The target is the nucleotide-binding protein Ajs_2750 from Acidovorax sp.: MPSFDTVCEANFVEVKNAVENTAKEIGTRFDFKGTSAAVELKDKEITLYGDADFQLQQVEDILRNKLTKRNVDVRFLDAQKPQKIGGDKLKQVVKVKNGIDSEQAKKIQRLIKDSKLKLQAAIQEDKVRVTGAKRDDLQAAMALIRKDIADLPLTFDNFRD

The starting design is a 65-residue minibinder: SAEEKAREIRRLAAQIRELLKRFPDGPNKRVVEQMVRKGEQAPGFEPEWLRRFLRQLRKTLEEAQ

This is the structural model for those sequences.
Amino acid sequence: MPSFDTVCEANFVEVKNAVENTAKEIGTRFDFKGTSAAVELKDKEITLYGDADFQLQQVEDILRNKLTKRNVDVRFLDAQKPQKIGGDKLKQVVKVKNGIDSEQAKKIQRLIKDSKLKLQAAIQEDKVRVTGAKRDDLQAAMALIRKDIADLPLTFDNFRD
Amino acid sequence: SAEEKAREIRRLAAQIRELLKRFPDGPNKRVVEQMVRKGEQAPGFEPEWLRRFLRQLRKTLEEAQ
């Protein structure tokens, strides 16, 4: 029976590359010299450093530009509240979304149910599989999911039958 | 040209400093002043960095309102 998977999969190879390029730009710009401005990636979390909120915003802007150049959707980024770390320095954790959590998965299921298309949506760990007899219904489901779940960088893969 | 870039940098730096007067004294104001001063002194500093600073500074002021 025809199906596709709805996924939210971050490309951590490209995320790592973008973080490295961000760090490189910070290290070469004279306007950052002598500041705590920095970025790092550890355990699939990004951490930004700066001397003020405005500088954290500048580091994030560079990171977003590098991610975009590598075709990584910036909606994968979930910036947490900045924290003071002493010496008038700040850090900010930026989580990288990966996978569809249960609340989001149930929202997709409800969306498919309410569409009245002859489709089934099954939650499979961190993805949602949509199954149906008609390819036109599957394509309508993809369009509906893209439209209604606009805050997540969802893609569709594992097309069967 | 280099002369055109230098004029643009001075013009943008002046605009940034005017907007900074609307900021309270503190870390944000000090960081921006330091960054602008260092940028003005750097060989080959591109005006686009100052345009980005100005845009972000204006956005920060709007969000604080």

The site spans two stretches of the target. One presents R29, F30, D31 and K33; the other runs from D51 to D61, with the aromatic ring of F54 set among acidic and amide side chains. The binder meets them with its second and third helices, gathering V32, Q56 and L57 around target F54. Every structure and binding effect described here is predicted by computation rather than measured in an experiment.

What does R52M do in the binder's third helix? Predicted affinity stays about the same. The arginine sits near target R29, positive beside positive, while methionine only grazes that residue. Elsewhere, binder R30 gains a salt bridge to target D88, and binder F53 loses its packing against target Q58. Removing the like charge brings no net gain, so the starting design remains the running best.

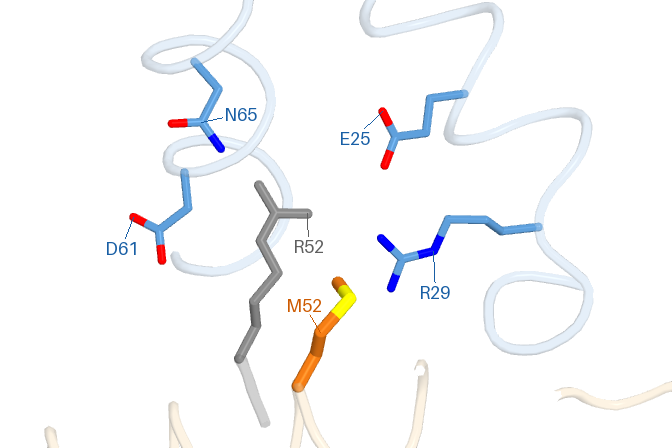
R52M beside target E25, R29, D61 and N65, with the old side chain gray, the new one orange and target residues blue. Dashes in these pictures mark polar contacts in a single prediction; the text counts only contacts that most of the models share.

How does lysine fare at that position, in R52K? The modelled interaction is essentially unchanged. Lysine keeps the positive charge that arginine holds near target R29, but makes no lasting contact with the target. Arginine seems to contribute little on balance, and the running best stays as it is.

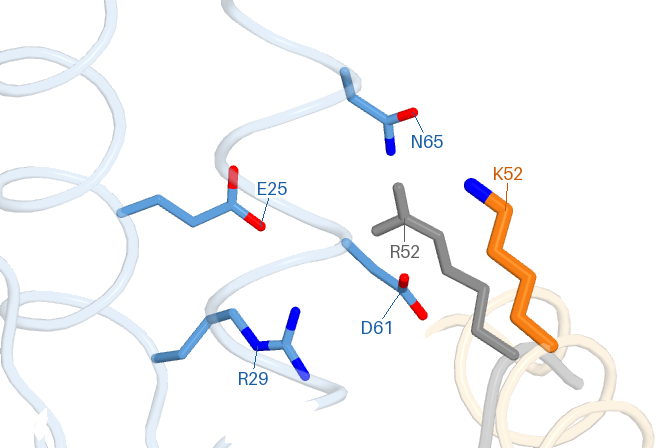
R52K with target E25, R29, D61 and N65.

What follows from P27V in the second helix? Predicted affinity decreases. The binder's proline only brushes target D51 and A52, yet the valine mutant has no reliable placement on the target. Such light contacts do not explain the loss; proline's constrained backbone may help shape this part of the helix.

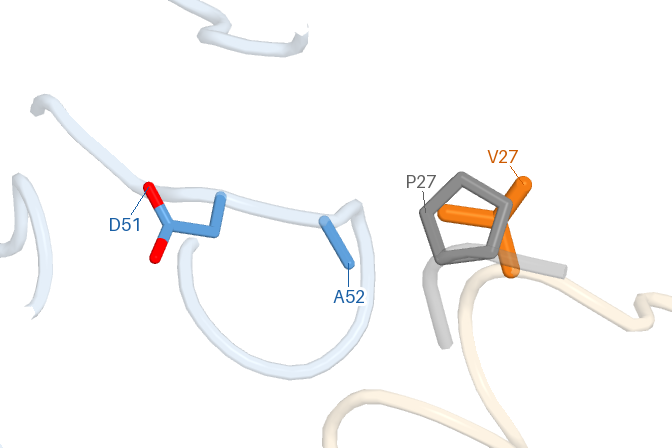
P27V next to target D51 and A52.

And if the third helix takes the mutation F53E? The modelled interaction gets weaker. Binder F53 rests against target Q58, whereas with glutamate the binding arrangement becomes uncertain. A plausible reason is the cost of placing a negative charge in a partly buried spot facing an already acidic surface.

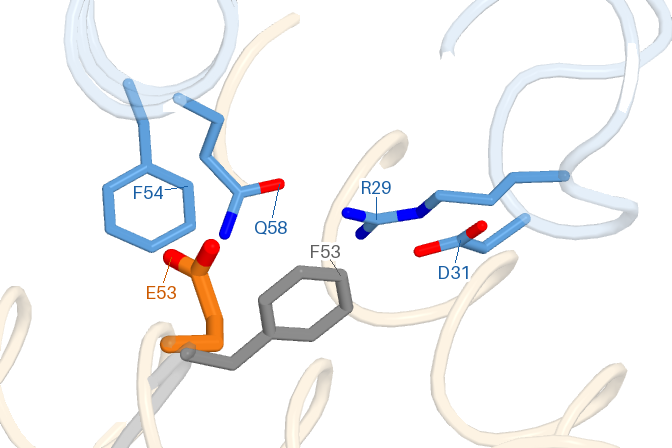
F53E laid onto the earlier design's pose, with target R29, D31, F54 and Q58.

What comes of exchanging one small polar residue for another, with N28T? Predicted affinity falls. From the second helix, binder N28 hydrogen-bonds to the backbone of target D53 and F54, and the mutant cannot be placed with confidence. Threonine is shorter and branches close to the backbone, so it probably cannot reproduce the amide's geometry.

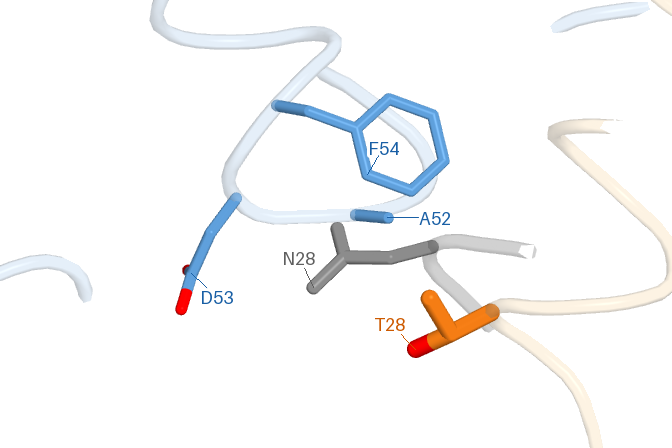
N28T beside target A52, D53 and F54.

What is the effect of Q56R in the third helix? Predicted affinity increases. Glutamine packs against target F54 and Q58 and hydrogen-bonds to Q58 and D61. Arginine instead lies along target Q57 and D61, forming a salt bridge with D61 that plausibly outweighs the nearby positive charge of target R64. Binder F23 and F45 also gain contact with target F54 and D31, respectively. This mutant becomes the running best.

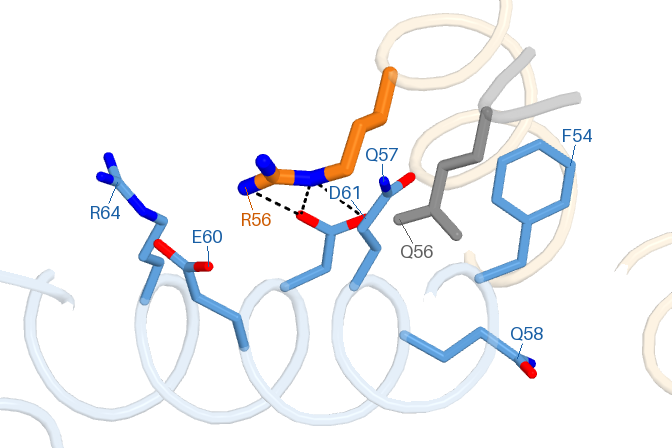
Q56R among target F54, Q57, Q58, E60, D61 and R64.

Suppose that arginine then becomes asparagine, in R56N? The modelled interaction gets much weaker. The side chain that pairs with target D61 is gone, and no dependable pose emerges. Asparagine is neutral and shorter than either arginine or glutamine, which suggests that reach matters here along with charge. R56 is kept.

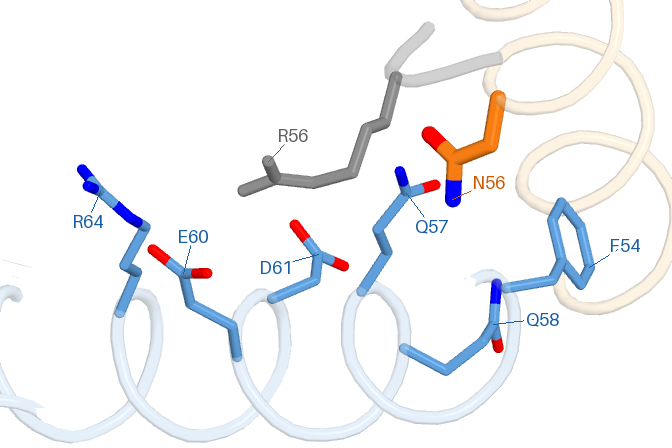
R56N among target F54, Q57, Q58, E60, D61 and R64.

How does the second helix respond to N28F? Predicted affinity drops sharply. In the running best, binder N28 packs against target F54 as well as bonding to the backbone of D53 and F54. A phenyl ring cannot make those hydrogen bonds, and the mutant's position on the target is unresolved.

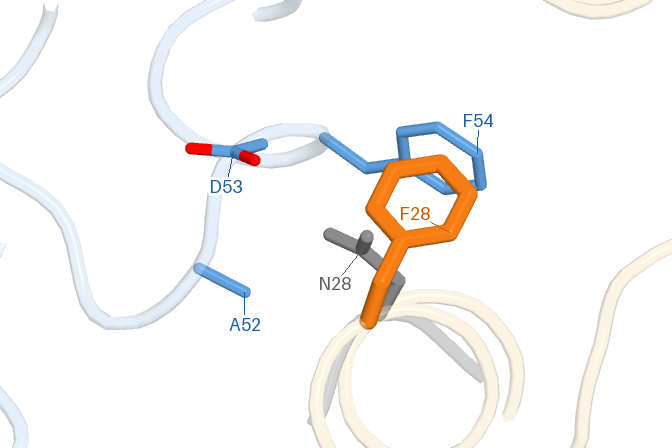
N28F overlaid on the earlier design's pose, with target A52, D53 and F54.

What about an aromatic ring in the third helix, through R52W? The modelled interaction gets stronger. Arginine in this background touches target N65, while tryptophan packs against target R29, Q58 and I62. The pose shifts: binder M35 gains contact with target F32, and binder W49 packs against target F30 and hydrogen-bonds to D31, while binder F23, V31 and F45 give up contacts. Since methionine and lysine make little difference in the starting design, the broad ring probably matters more than the removal of arginine. W52 joins R56 in the running best.

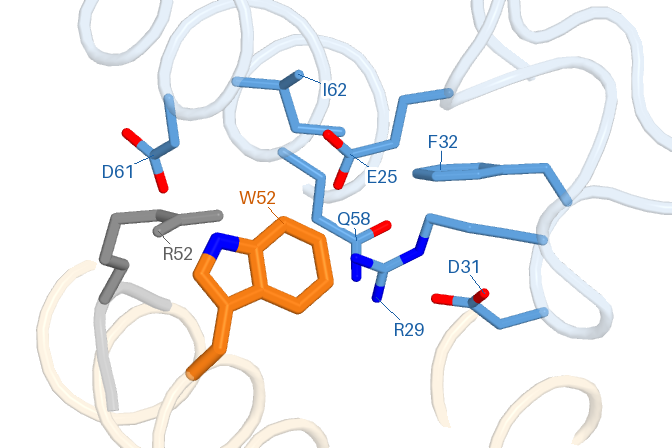
R52W with target E25, R29, D31, F32, Q58, D61 and I62.

What happens when the binder's proline gives way to tyrosine, in P27Y? There is a large decrease in predicted affinity. Proline's light touch on target D51 and A52 is replaced by an uncertain pose. With valine also unfavorable, the inference is that proline's compact shape or backbone constraint matters more than its contacts suggest.

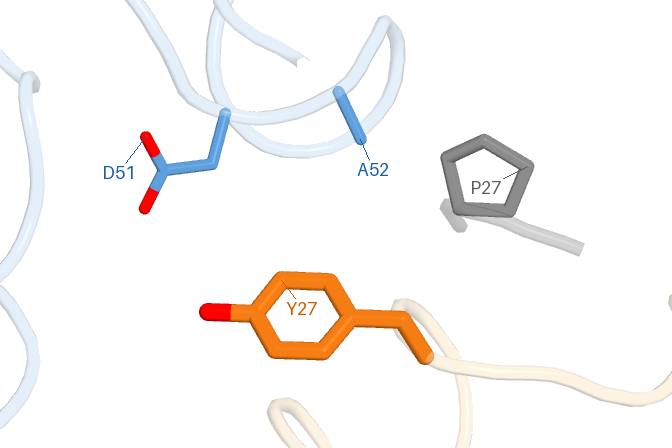
P27Y laid onto the earlier design's pose, near target D51 and A52.

Where does N28L lead? The modelled interaction becomes far weaker. Leucine is close to asparagine in size, but has no amide to offer the backbone of target D53 and F54, and the mutant finds no well-defined placement. That points to hydrogen bonding, beyond simply filling space, as the role of binder N28.

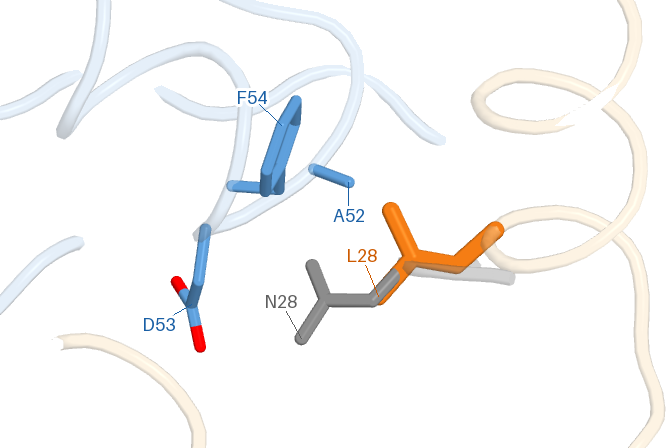
N28L superposed on the earlier design's pose, with target A52, D53 and F54.

How does L57Q in the third helix compare with the running best? Predicted affinity decreases. Leucine packs against target F54, which glutamine hardly reaches. Binder M35 also loses its packing against target D31, F32 and Q58, although binder F45, W49 and W52 pick up contacts. The ring of target F54 appears to prefer a nonpolar partner here, and L57 stays.

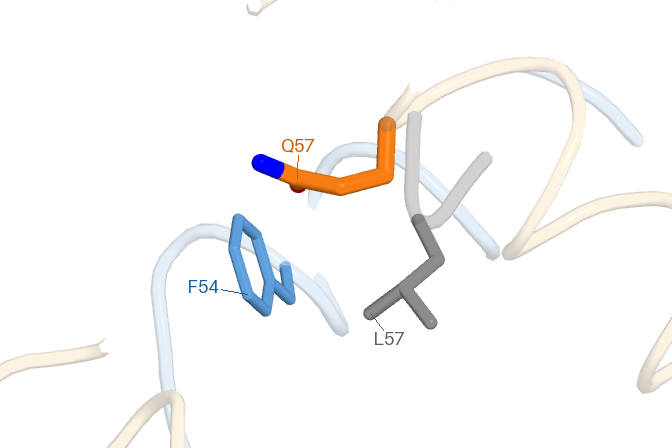
L57Q beside target F54.

What does tyrosine bring to the second helix, in N28Y? Predicted affinity falls steeply. Asparagine's bonds to the backbone of target D53 and F54 give way to a complex that cannot be modelled with confidence. Tyrosine can hydrogen-bond, but its hydroxyl sits at the far end of a bulky ring, probably well beyond where it is needed.

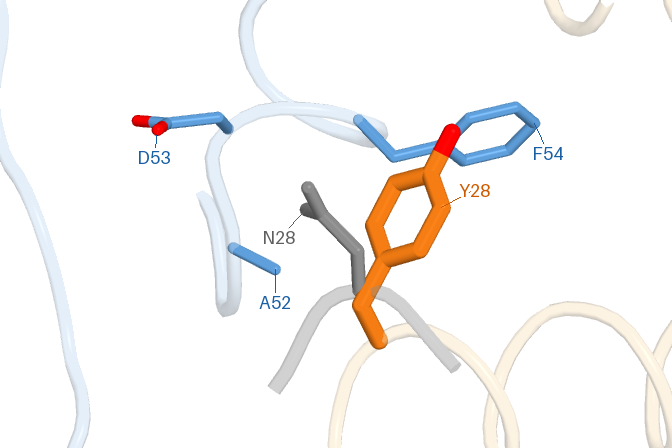
N28Y overlaid on the earlier design's pose, with target A52, D53 and F54.

What if the binder places a negative charge near target R29, with W52E? The modelled interaction weakens. Tryptophan's packing against target R29, Q58 and I62 disappears, and glutamate forms no persistent contact, even with that arginine. Some packing appears elsewhere, but hydrogen bonds are lost from binder W49 to target D31 and from binder R56 and T60 to target Q57.

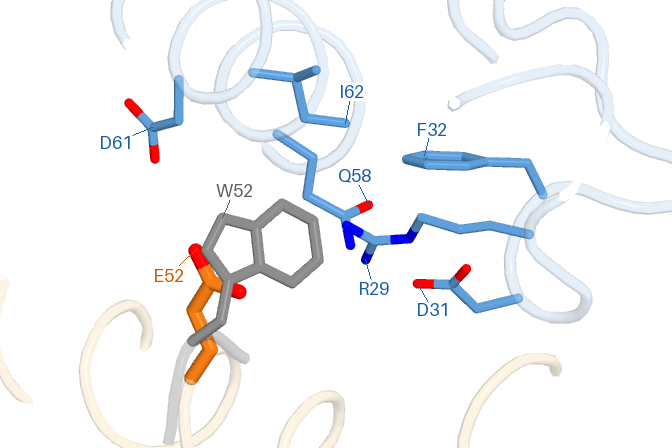
W52E with target R29, D31, F32, Q58, D61 and I62.

And the shorter acid, in W52D? Predicted affinity decreases greatly. Aspartate likewise keeps no steady hold on the surface that tryptophan covers. Binder M35 loses target F32, and binder W49 trades target F30 and D31 for R29. Neither acid seems able to replace the ring's packing, though the contacts do not clearly explain why aspartate costs more. W52 is retained.

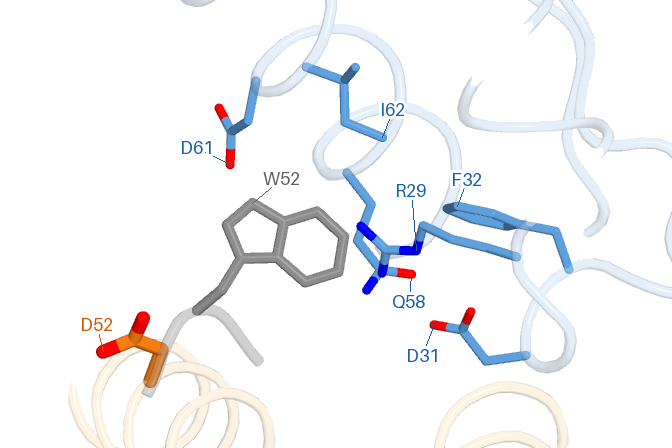
W52D with target R29, D31, F32, Q58, D61 and I62.

What results from trimming a third-helix ring to a methyl group, with F53A? The modelled interaction gets much stronger. In this background, phenylalanine and alanine both pack against target F54. Binder V31, F45 and W49 gain contact with target Q55, D31 and R29, respectively, while binder M35 loses target F32 and Q58 and binder W49 loses target F30. These exchanges do not readily account for so large a gain. Alanine may let the helices settle against the target without introducing the charge that glutamate brings. This mutant becomes the running best.

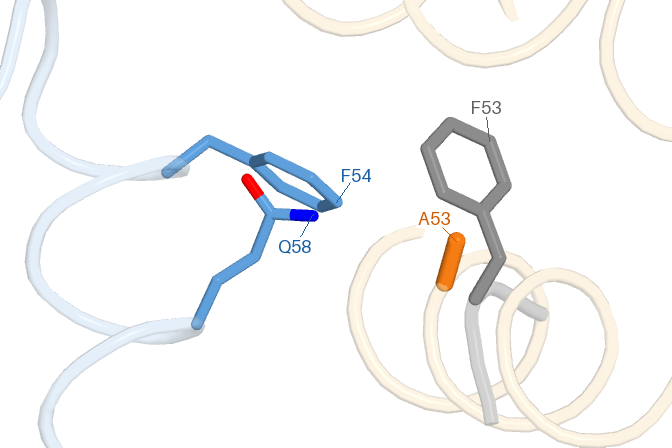
F53A beside target F54 and Q58.

The best design overall carries R52W, F53A and Q56R, with a confidently modelled interface and far higher predicted affinity than the start: SAEEKAREIRRLAAQIRELLKRFPDGPNKRVVEQMVRKGEQAPGFEPEWLRWALRRLRKTLEEAQ

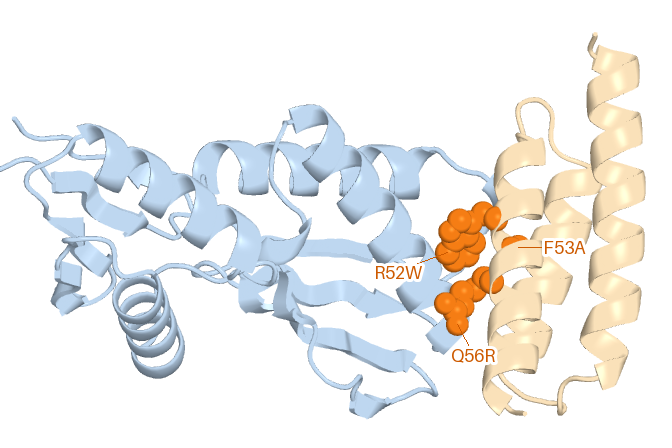
The whole final complex, with the target pale blue, the binder pale orange and the side chains that differ from the start as orange spheres.

What, then, does this target want from a binder? The predictions favor nonpolar packing around target F54, supplied by binder V32, W52, A53 and L57, together with an asparagine at binder position 28 that bonds to the backbone of target D53 and F54. Nearby, they favor keeping binder P27, while binder V31 covers target D51, A52 and Q55. Binder M35, K38, A42, F45 and W49 engage the target stretch from R29 to K33, though their preferences are untested.

On the binder's third helix, the predictions favor a broad aromatic ring at 52, a small nonpolar side chain at 53 and a long, positive one at 56. That arginine pairs with target D61 when introduced, but in the final complex it packs against target F54 and Q57 and hydrogen-bonds to Q57, so its reach may count as much as its charge. They disfavor acids at binder positions 52 and 53, a short amide at 56, a polar residue at 57, valine or tyrosine at 27, and every replacement tried for N28.